Researcher: The target is a Fur family transcriptional regulator from Galactobacillus timonensis.
Target sequence: RTMKSSKYKQQILHYFEEAKDQRFSASRIYQQMQNDQININLVTVYRNLEKLCEENALIKTMDITGEEALYQYARKDHACMNHIHLYCRRCGRIIHLSDSEMQDLSSFLIKTHGFHLECAHSMLVGLCETCAKEEGEIK
Starting antibody, HC and LC, each numbered straight through from its first residue: VH: DVQLQESGPGLVKPSQSLSLTCTVTGYPIGSEDNLNWIRQFPGNKLEWMGYIGQDGKTAYNPSLKSRISITRDTSKNQFFLQLNSVTTEDTATYYCAIEIRTDEYWGQGTLVTVSA VL: DIVLTQSPTIMSVSPGEKVTLTCSASSSDDFAEMYWYQQKPGSSPKVWIYSDSTLASGVPARFSGSGSGTSYSLTISSMEAEDAASYFCLQDLDNIYTFGGGTKLELK

Computed backbone of the complex, before any changes:
Amino acid sequence: RTMKSSKYKQQILHYFEEAKDQRFSASRIYQQMQNDQININLVTVYRNLEKLCEENALIKTMDITGEEALYQYARKDHACMNHIHLYCRRCGRIIHLSDSEMQDLSSFLIKTHGFHLECAHSMLVGLCETCAKEEGEIK
Amino acid sequence: DVQLQESGPGLVKPSQSLSLTCTVTGYPIGSEDNLNWIRQFPGNKLEWMGYIGQDGKTAYNPSLKSRISITRDTSKNQFFLQLNSVTTEDTATYYCAIEIRTDEYWGQGTLVTVSA
Amino acid sequence: DIVLTQSPTIMSVSPGEKVTLTCSASSSDDFAEMYWYQQKPGSSPKVWIYSDSTLASGVPARFSGSGSGTSYSLTISSMEAEDAASYFCLQDLDNIYTFGGGTKLELK
């Protein structure tokens, strides 16, 4: 089966639509496209990811080390710029706080420290419940 | 700043091979970068010749595929063009260019004349 | 074999006027991606627009790119003196890049 490399943006978006709670690097998207026999070069993957971010279809963040850009589907049902994300360092899952949880956290930090969170630049790193059990962090 | 400089003979005889070097400064070339050669003919027509990119994969202009080879040496921060069996129609200004993520940088070009 | 046609070869435009440069591909492919390059005399080409419509870093907002199928364009909303240059389209299809013949844009 031969597949022409072609309108890459839509195929790349499809991978994110299938895994809306996960973040992927450009290299991982490149590898997935190679596995699907789509002949694309990595530079073209980067360019299409940036175009999707410009169109607000994806959100770009940096990993915890600051070394690598990671991309995630921009979910409309809670894509508020004022929400911080919880990131599981083991499985890569993104957990979204509810509006009330975010309000409570933000209010607490303002009241106790005068600190104003910038959600687009902030992420909390830890373990989701499943990964925490697997590492023995909780019962 | 990323800078590229083409080097090699400015005059090549017909039927011989054209060999050019691109030296990159200000950026260590990596496995993820696309390393391109482009030429511009008298009359200003541009032709993309090919690149070497991720995992050493190459892509070449079909018009040149039997005659072209692009290679790299990351320890010297250089990449290379070899074009075999040249004719006077290969006379052009030759550019190297690097694609780094979404950015693109070009050398200033070097004129190569193919003449007896 | 893909041929990209840019016409006219030379275009003269007064300052402040809207400019539209066109690039026509010999065949349609919904999966081809188009690029535009600017080149001034004595300089190497610079990528100006990539992925059909995305402006390269530092490109003024008066530039835009559009198109689909076989017909693509680069638009300057209001001509400035510094915009006088040659413009080349390029198609990326299957990792093979093809340049158009170019249009020289002159200030009238």
Nothing here has been measured in a lab: the structures are computed, and each effect is called from the prediction model's own score for the interface. Trial 1 is LC S53T, in CDR-L2. What does S53 do before the change?

Modeller: It makes only slight contact with target K51. The mutation is predicted to leave binding about the same, so the starting design stays the running best. T53 does gain an H-bond to K51, but HC Q54 stops packing on target L42, and LC N95 loses its packing on I40 and an H-bond to the backbone of N41. Those losses may offset the gain.

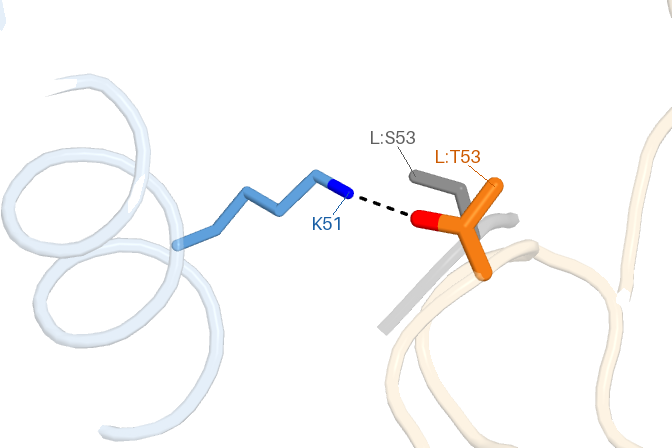
LC S53T beside target K51, with the old side chain in gray, the new one in orange and the target in blue. Throughout, dashed lines are the polar contacts of just the one model drawn; the description keeps to bonds found in a majority of the models.

Researcher: Trial 2 is LC F31W, in CDR-L1. F31 packs on target K7.

Modeller: This one is predicted to boost binding, and W31 joins the running best. The new side chain still packs on K7 and also reaches target Y8 and I38. A likely reason is size: tryptophan's larger aromatic surface covers more of this patch.

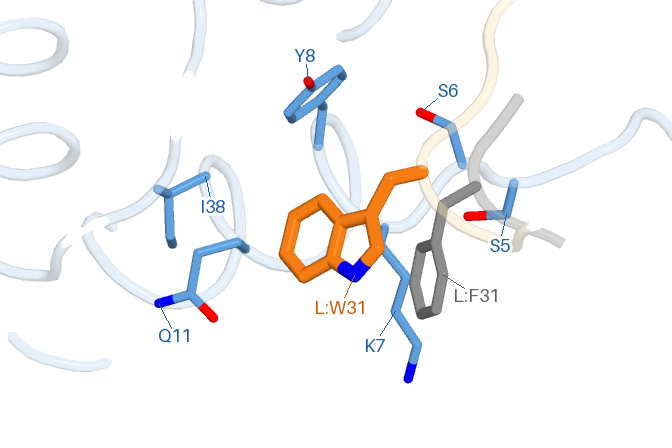
LC F31W among target residues S5, S6, K7, Y8, Q11 and I38.

Researcher: Trial 3 moves to CDR-H3 with HC T102V. What does T102 touch?

Modeller: It packs on target Y46, R47 and E50. Predicted binding is essentially unchanged, and the mutation is not carried forward. V102 packs on the same three residues, and its backbone gains an H-bond to R47, while the backbone of LC D94 loses one to target N39. Valine is close to threonine in size, which probably explains why the packing survives.

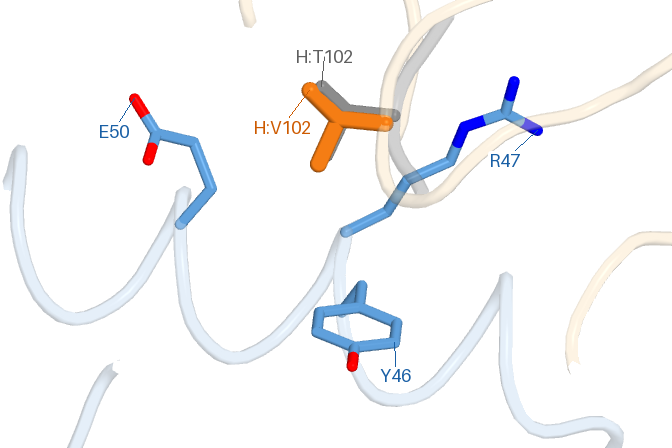
HC T102V against target Y46, R47 and E50.

Researcher: Trial 4 pairs two LC mutations, S51F in CDR-L2 and Y97V in CDR-L3. The backbone of S51 H-bonds to target K51, and Y97 H-bonds to target N41.

Modeller: Together they are predicted to diminish binding, so both are dropped. F51 packs on target R47 and N48 but no longer has the K51 H-bond, and neighbouring LC S53 loses its own H-bond to K51. V97 has no lasting contact with the target; its nonpolar side chain cannot H-bond to N41. The pair was tried together, so the blame can't be divided.

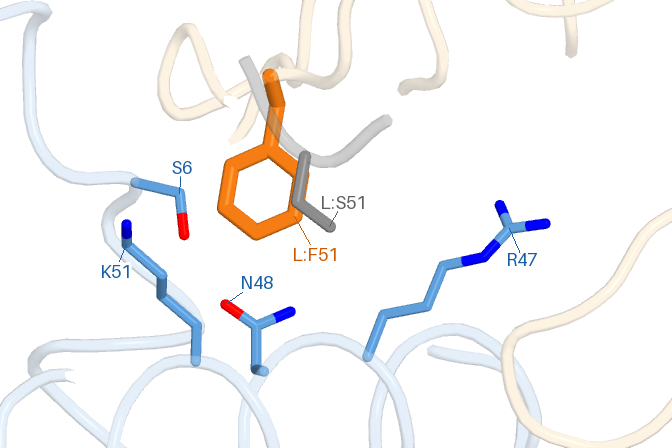
LC S51F near target S6, R47, N48 and K51.

Researcher: Trial 5 is LC S53T again, now with W31 in place. Does S53 behave differently here?

Modeller: Yes, S53 now H-bonds to target K51 before any change. The mutation again makes no real difference to predicted binding, and the running best keeps S53. T53 makes the same H-bond. Both side chains carry a hydroxyl, so the swap plausibly preserves what matters.

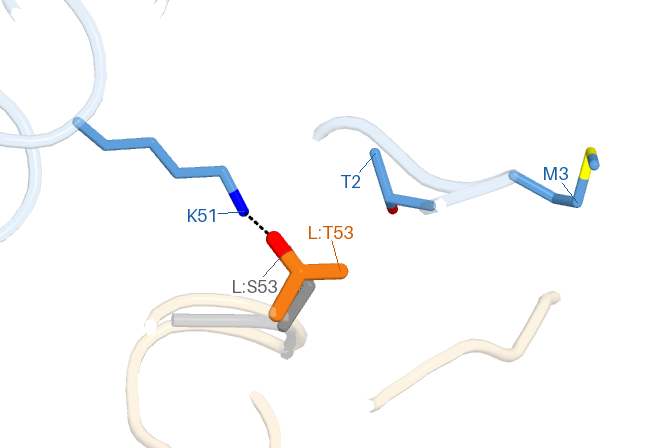
LC S53T on the W31 background, with target T2, M3 and K51.

Researcher: Trial 6 combines LC D52E in CDR-L2 with LC D92N in CDR-L3. D52 forms a salt bridge with target K4, and D92 H-bonds to target T44.

Modeller: The pair is predicted to bind more tightly, and both mutations enter the running best. E52 bridges target K51 as well as K4, and N92 keeps the H-bond to T44. The backbone of HC T102 also gains an H-bond to R47. Glutamate's extra length may let one negative charge serve two lysines, though no trial separates D52E from D92N.

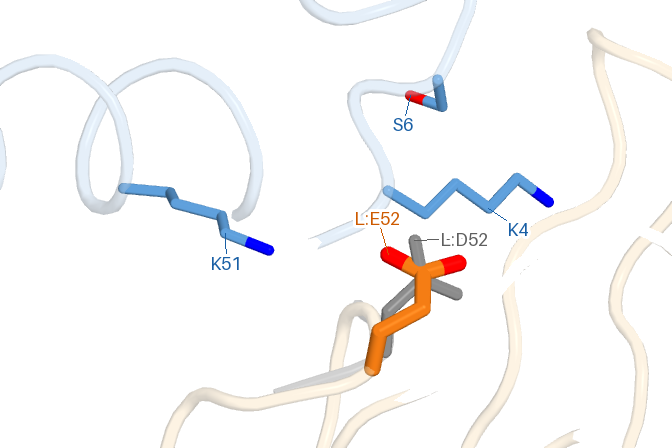
LC D52E between target K4, S6 and K51.

Researcher: Trial 7 is LC Y35H in CDR-L1 with LC N95S in CDR-L3. What is at stake?

Modeller: Y35 packs on target R47. N95 H-bonds to the side chains of N39 and N41 and to the backbone of N41, and it packs on I40. With both changed, predicted binding is weaker, and the running best stands. H35 only grazes R47, while S95 keeps N39 and the N41 backbone but loses the rest. HC K57 also loses its H-bond to target Y30. Both new side chains are smaller, which fits the thinner contact, but the two effects can't be told apart.

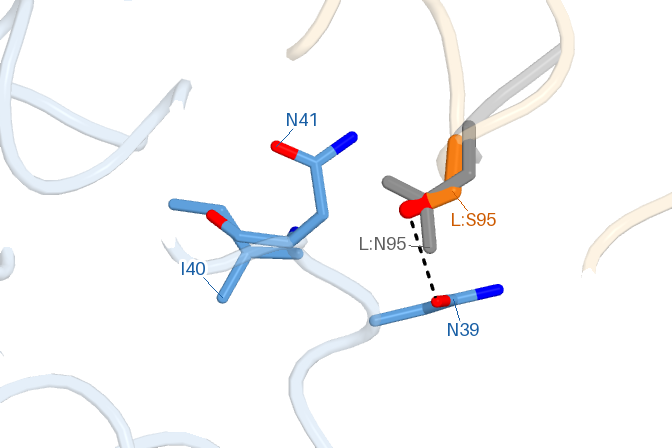
LC N95S facing target N39, I40 and N41.

Researcher: Trial 8 joins HC R101W, in CDR-H3, to LC W31D. R101 packs on target Y46; W31 packs on K7, Y8 and I38.

Modeller: The drop is large: this pair is predicted to bind far more weakly, and neither mutation is kept. The model doesn't settle on a dependable arrangement for the complex, so there are no new contacts worth reading. Losing the broad aromatic surface at LC 31 may contribute, but HC R101W could matter too.

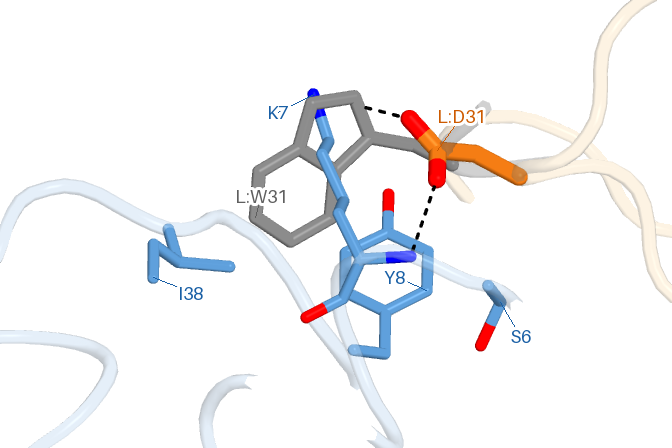
LC W31D near target S6, K7, Y8 and I38.

Researcher: Trial 9 is HC Y51K in CDR-H2 with LC Y97T in CDR-L3. Both tyrosines H-bond to target N41, and HC Y51 packs on it too.

Modeller: Predicted binding is weaker, so both tyrosines stay. K51 on HC keeps the H-bond but not the packing, and T97 has no stable target contact. Elsewhere, HC E32 comes off L42, HC N34 comes off V43, and HC K57 loses Y30, while LC E33 gains contact with T44. A plausible reading is that the smaller or non-aromatic replacements fill the space around N41 less well.

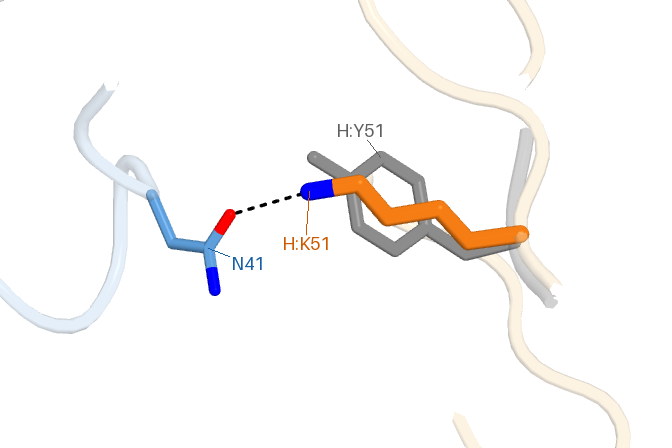
HC Y51K at target N41, with the old binder laid onto the new pose.

Researcher: Trial 10 is LC A32Q in CDR-L1. The backbone of A32 H-bonds to target K4.

Modeller: Predicted binding holds level, and A32 remains. That backbone H-bond disappears, and Q32 makes only light contact with target S6. The contacts don't explain why losing the H-bond costs so little.

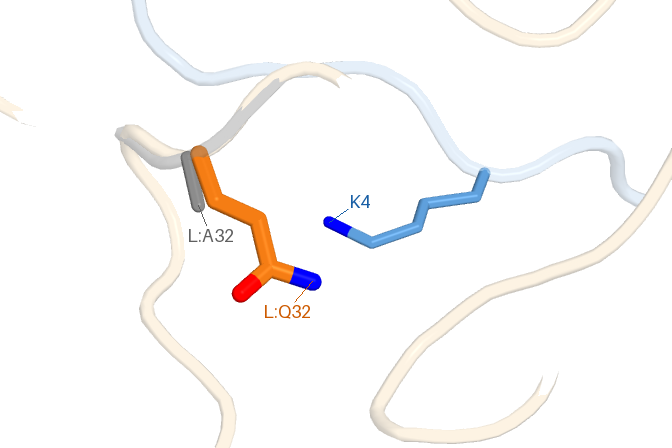
LC A32Q beside target K4.

Researcher: Trial 11 changes two neighbours in CDR-L3, LC D94E and LC N95D. The backbone of D94 H-bonds to target N39, and N95 holds N39, I40 and N41 as before.

Modeller: The double mutation is predicted to diminish binding, and it goes no further. E94 keeps its backbone H-bond. D95 packs on N39 and I40 and H-bonds to N41, but loses its H-bonds to N39 and to the N41 backbone. HC Y51 also loses its H-bond to N41. Asparagine's neutral amide may suit this polar stretch better than a carboxylate, although D94E changed at the same time.

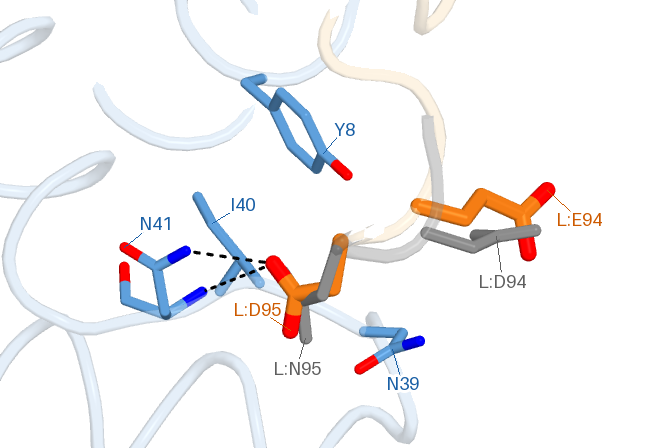
LC D94E and N95D near target Y8, N39, I40 and N41.

Researcher: Trial 12 is LC W31N with LC A32S, side by side in CDR-L1. W31 packs on target K7, Y8 and I38, and the backbone of A32 H-bonds to K4.

Modeller: Predicted binding is far weaker, and the running best is unchanged. This happens despite new H-bonds: N31 reaches the backbone of K7 and Y8, and S32 adds a side-chain H-bond to K4. N31 still packs on K7 and Y8 but not on I38, and LC D30 loses a backbone H-bond to K7. The added polar contacts apparently don't make up for the lost aromatic bulk, though the trial leaves the share of A32S open.

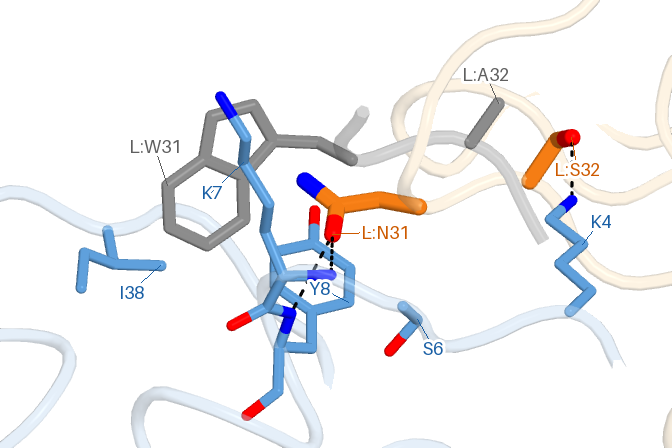
LC W31N and A32S among target K4, S6, K7, Y8 and I38.

Researcher: Trial 13 is HC R101K, in CDR-H3, on its own. R101 packs on target Y46.

Modeller: It makes little difference to predicted binding, and R101 stays. K101 packs on Y46 too. Both side chains are long and positively charged, which probably makes them interchangeable here.

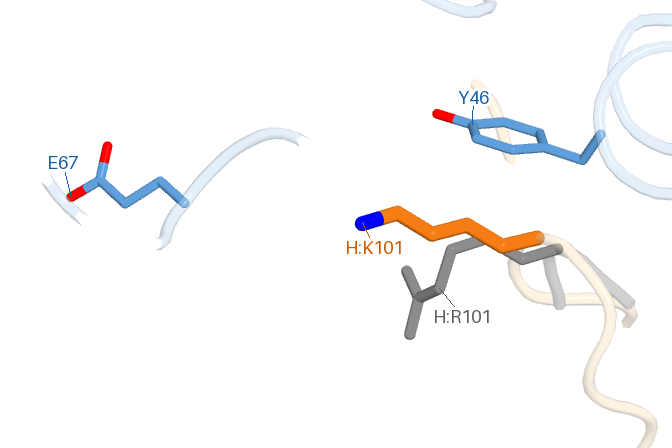
HC R101K beside target Y46 and E67.

Researcher: Trial 14 is HC E104D in CDR-H3 with LC D94N in CDR-L3. E104 forms a salt bridge with target R47, and the backbone of D94 H-bonds to N39.

Modeller: The pair is predicted to boost binding, and both mutations join the running best. Yet D104 has no lasting target contact, and N94 only lightly meets Y8 and N39. The one gain is LC T54 packing on target E54. The contacts don't account for the improvement, nor do they show which mutation is responsible.

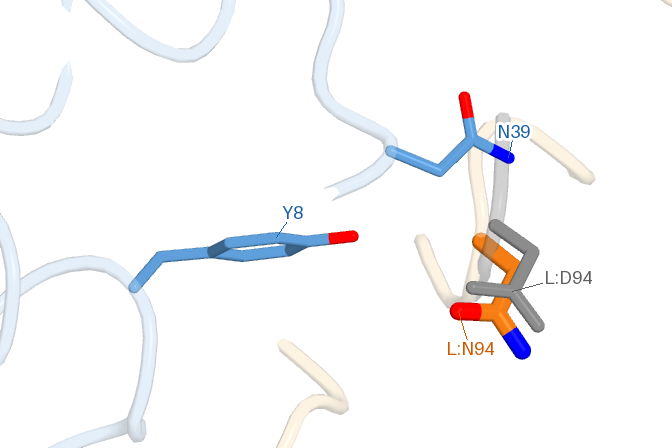
LC D94N near target Y8 and N39.

Researcher: Trial 15 is HC E32S in CDR-H1 with LC N95S. E32 packs on target L42, and N95 still contacts N39, I40 and N41.

Modeller: Predicted binding is about level, and neither mutation is adopted. S32 packs on Y46 instead of L42, and S95 keeps only its H-bond to N39. The backbone of LC N94 gains H-bonds to Y8 and N39, which may compensate. So N95S is tolerated here, though it was part of a weaker pair in trial 7.

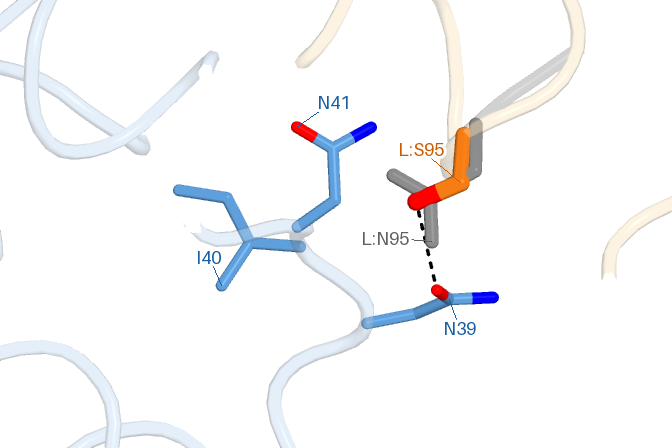
LC N95S facing target N39, I40 and N41 on the N94 background.

Researcher: Trial 16 returns to CDR-L1 with LC W31E alone. W31 packs on target K7, Y8 and I38.

Modeller: The mutation is predicted to bind far more weakly, so W31 stays. E31 packs only on K7. LC E33 also comes off Y8, and LC N95 comes off I40. A negative charge near K7 might look attractive, but it seems unable to replace tryptophan's broad surface.

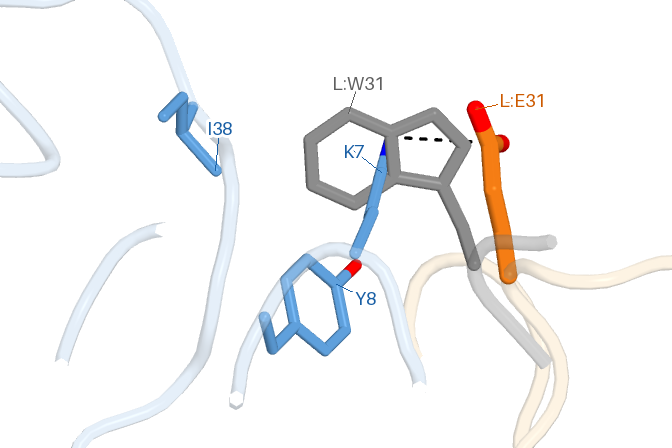
LC W31E with target K7, Y8 and I38.

Researcher: Trial 17 is LC W31F, again alone, with the same three contacts at stake.

Modeller: Predicted binding is weaker, and W31 is kept. F31 still packs on K7 and Y8 but loses I38. That agrees with trial 2: phenylalanine is aromatic but smaller, and the extra reach appears to count.

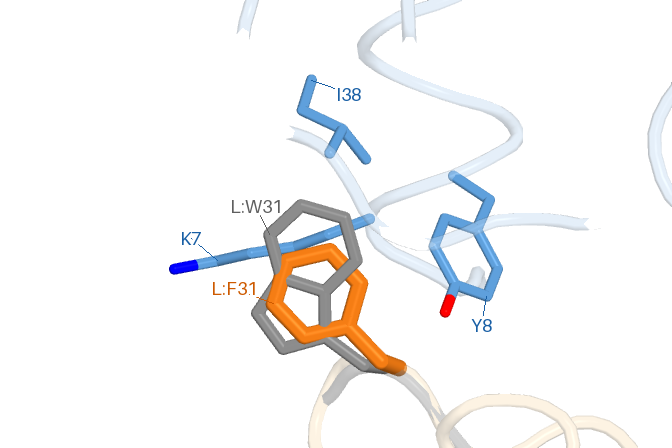
LC W31F with target K7, Y8 and I38.

Researcher: Which design comes out on top?

Modeller: The running best from trial 14, carrying LC F31W, D52E, D92N and D94N with HC E104D. It is predicted to bind far more tightly than the start, and the model is moderately confident in its interface.
Final design, HC and LC: VH: DVQLQESGPGLVKPSQSLSLTCTVTGYPIGSEDNLNWIRQFPGNKLEWMGYIGQDGKTAYNPSLKSRISITRDTSKNQFFLQLNSVTTEDTATYYCAIEIRTDDYWGQGTLVTVSA VL: DIVLTQSPTIMSVSPGEKVTLTCSASSSDDWAEMYWYQQKPGSSPKVWIYSESTLASGVPARFSGSGSGTSYSLTISSMEAEDAASYFCLQNLNNIYTFGGGTKLELK

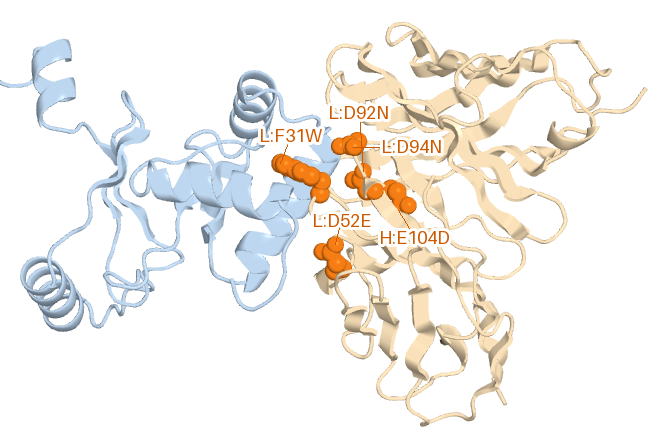
The whole final complex, with the target in pale blue, the binder in pale orange and the side chains that differ from the start as orange spheres.

Researcher: What does this target want from a binder?

Modeller: The predictions favor, most clearly, a large aromatic side chain at LC 31, over target K7, Y8 and I38. Tryptophan beats phenylalanine in both directions, and glutamate alone is far worse. Aspartate and asparagine also fare badly there, each alongside another mutation.

Around target N39 to N41, the predictions favor keeping HC Y51 and LC Y97. Replacements at both came out weaker, but always in pairs. LC N95 makes the most contacts there, yet serine gave mixed results, so its value is less certain. Acidic LC E52 suits lysines K4 and K51, with the caveat that it arrived together with D92N.

On the HC side, position 101 accepts arginine or lysine against Y46, and position 102 accepts threonine or valine. HC E99 has a salt bridge with R47, but no trial tests it. LC 53 takes serine or threonine equally well.

What to avoid is trading the aromatic at LC 31 for something small or charged, even when it offers new H-bonds. The gain from HC E104D with LC D94N is a reminder that listed contacts don't explain everything.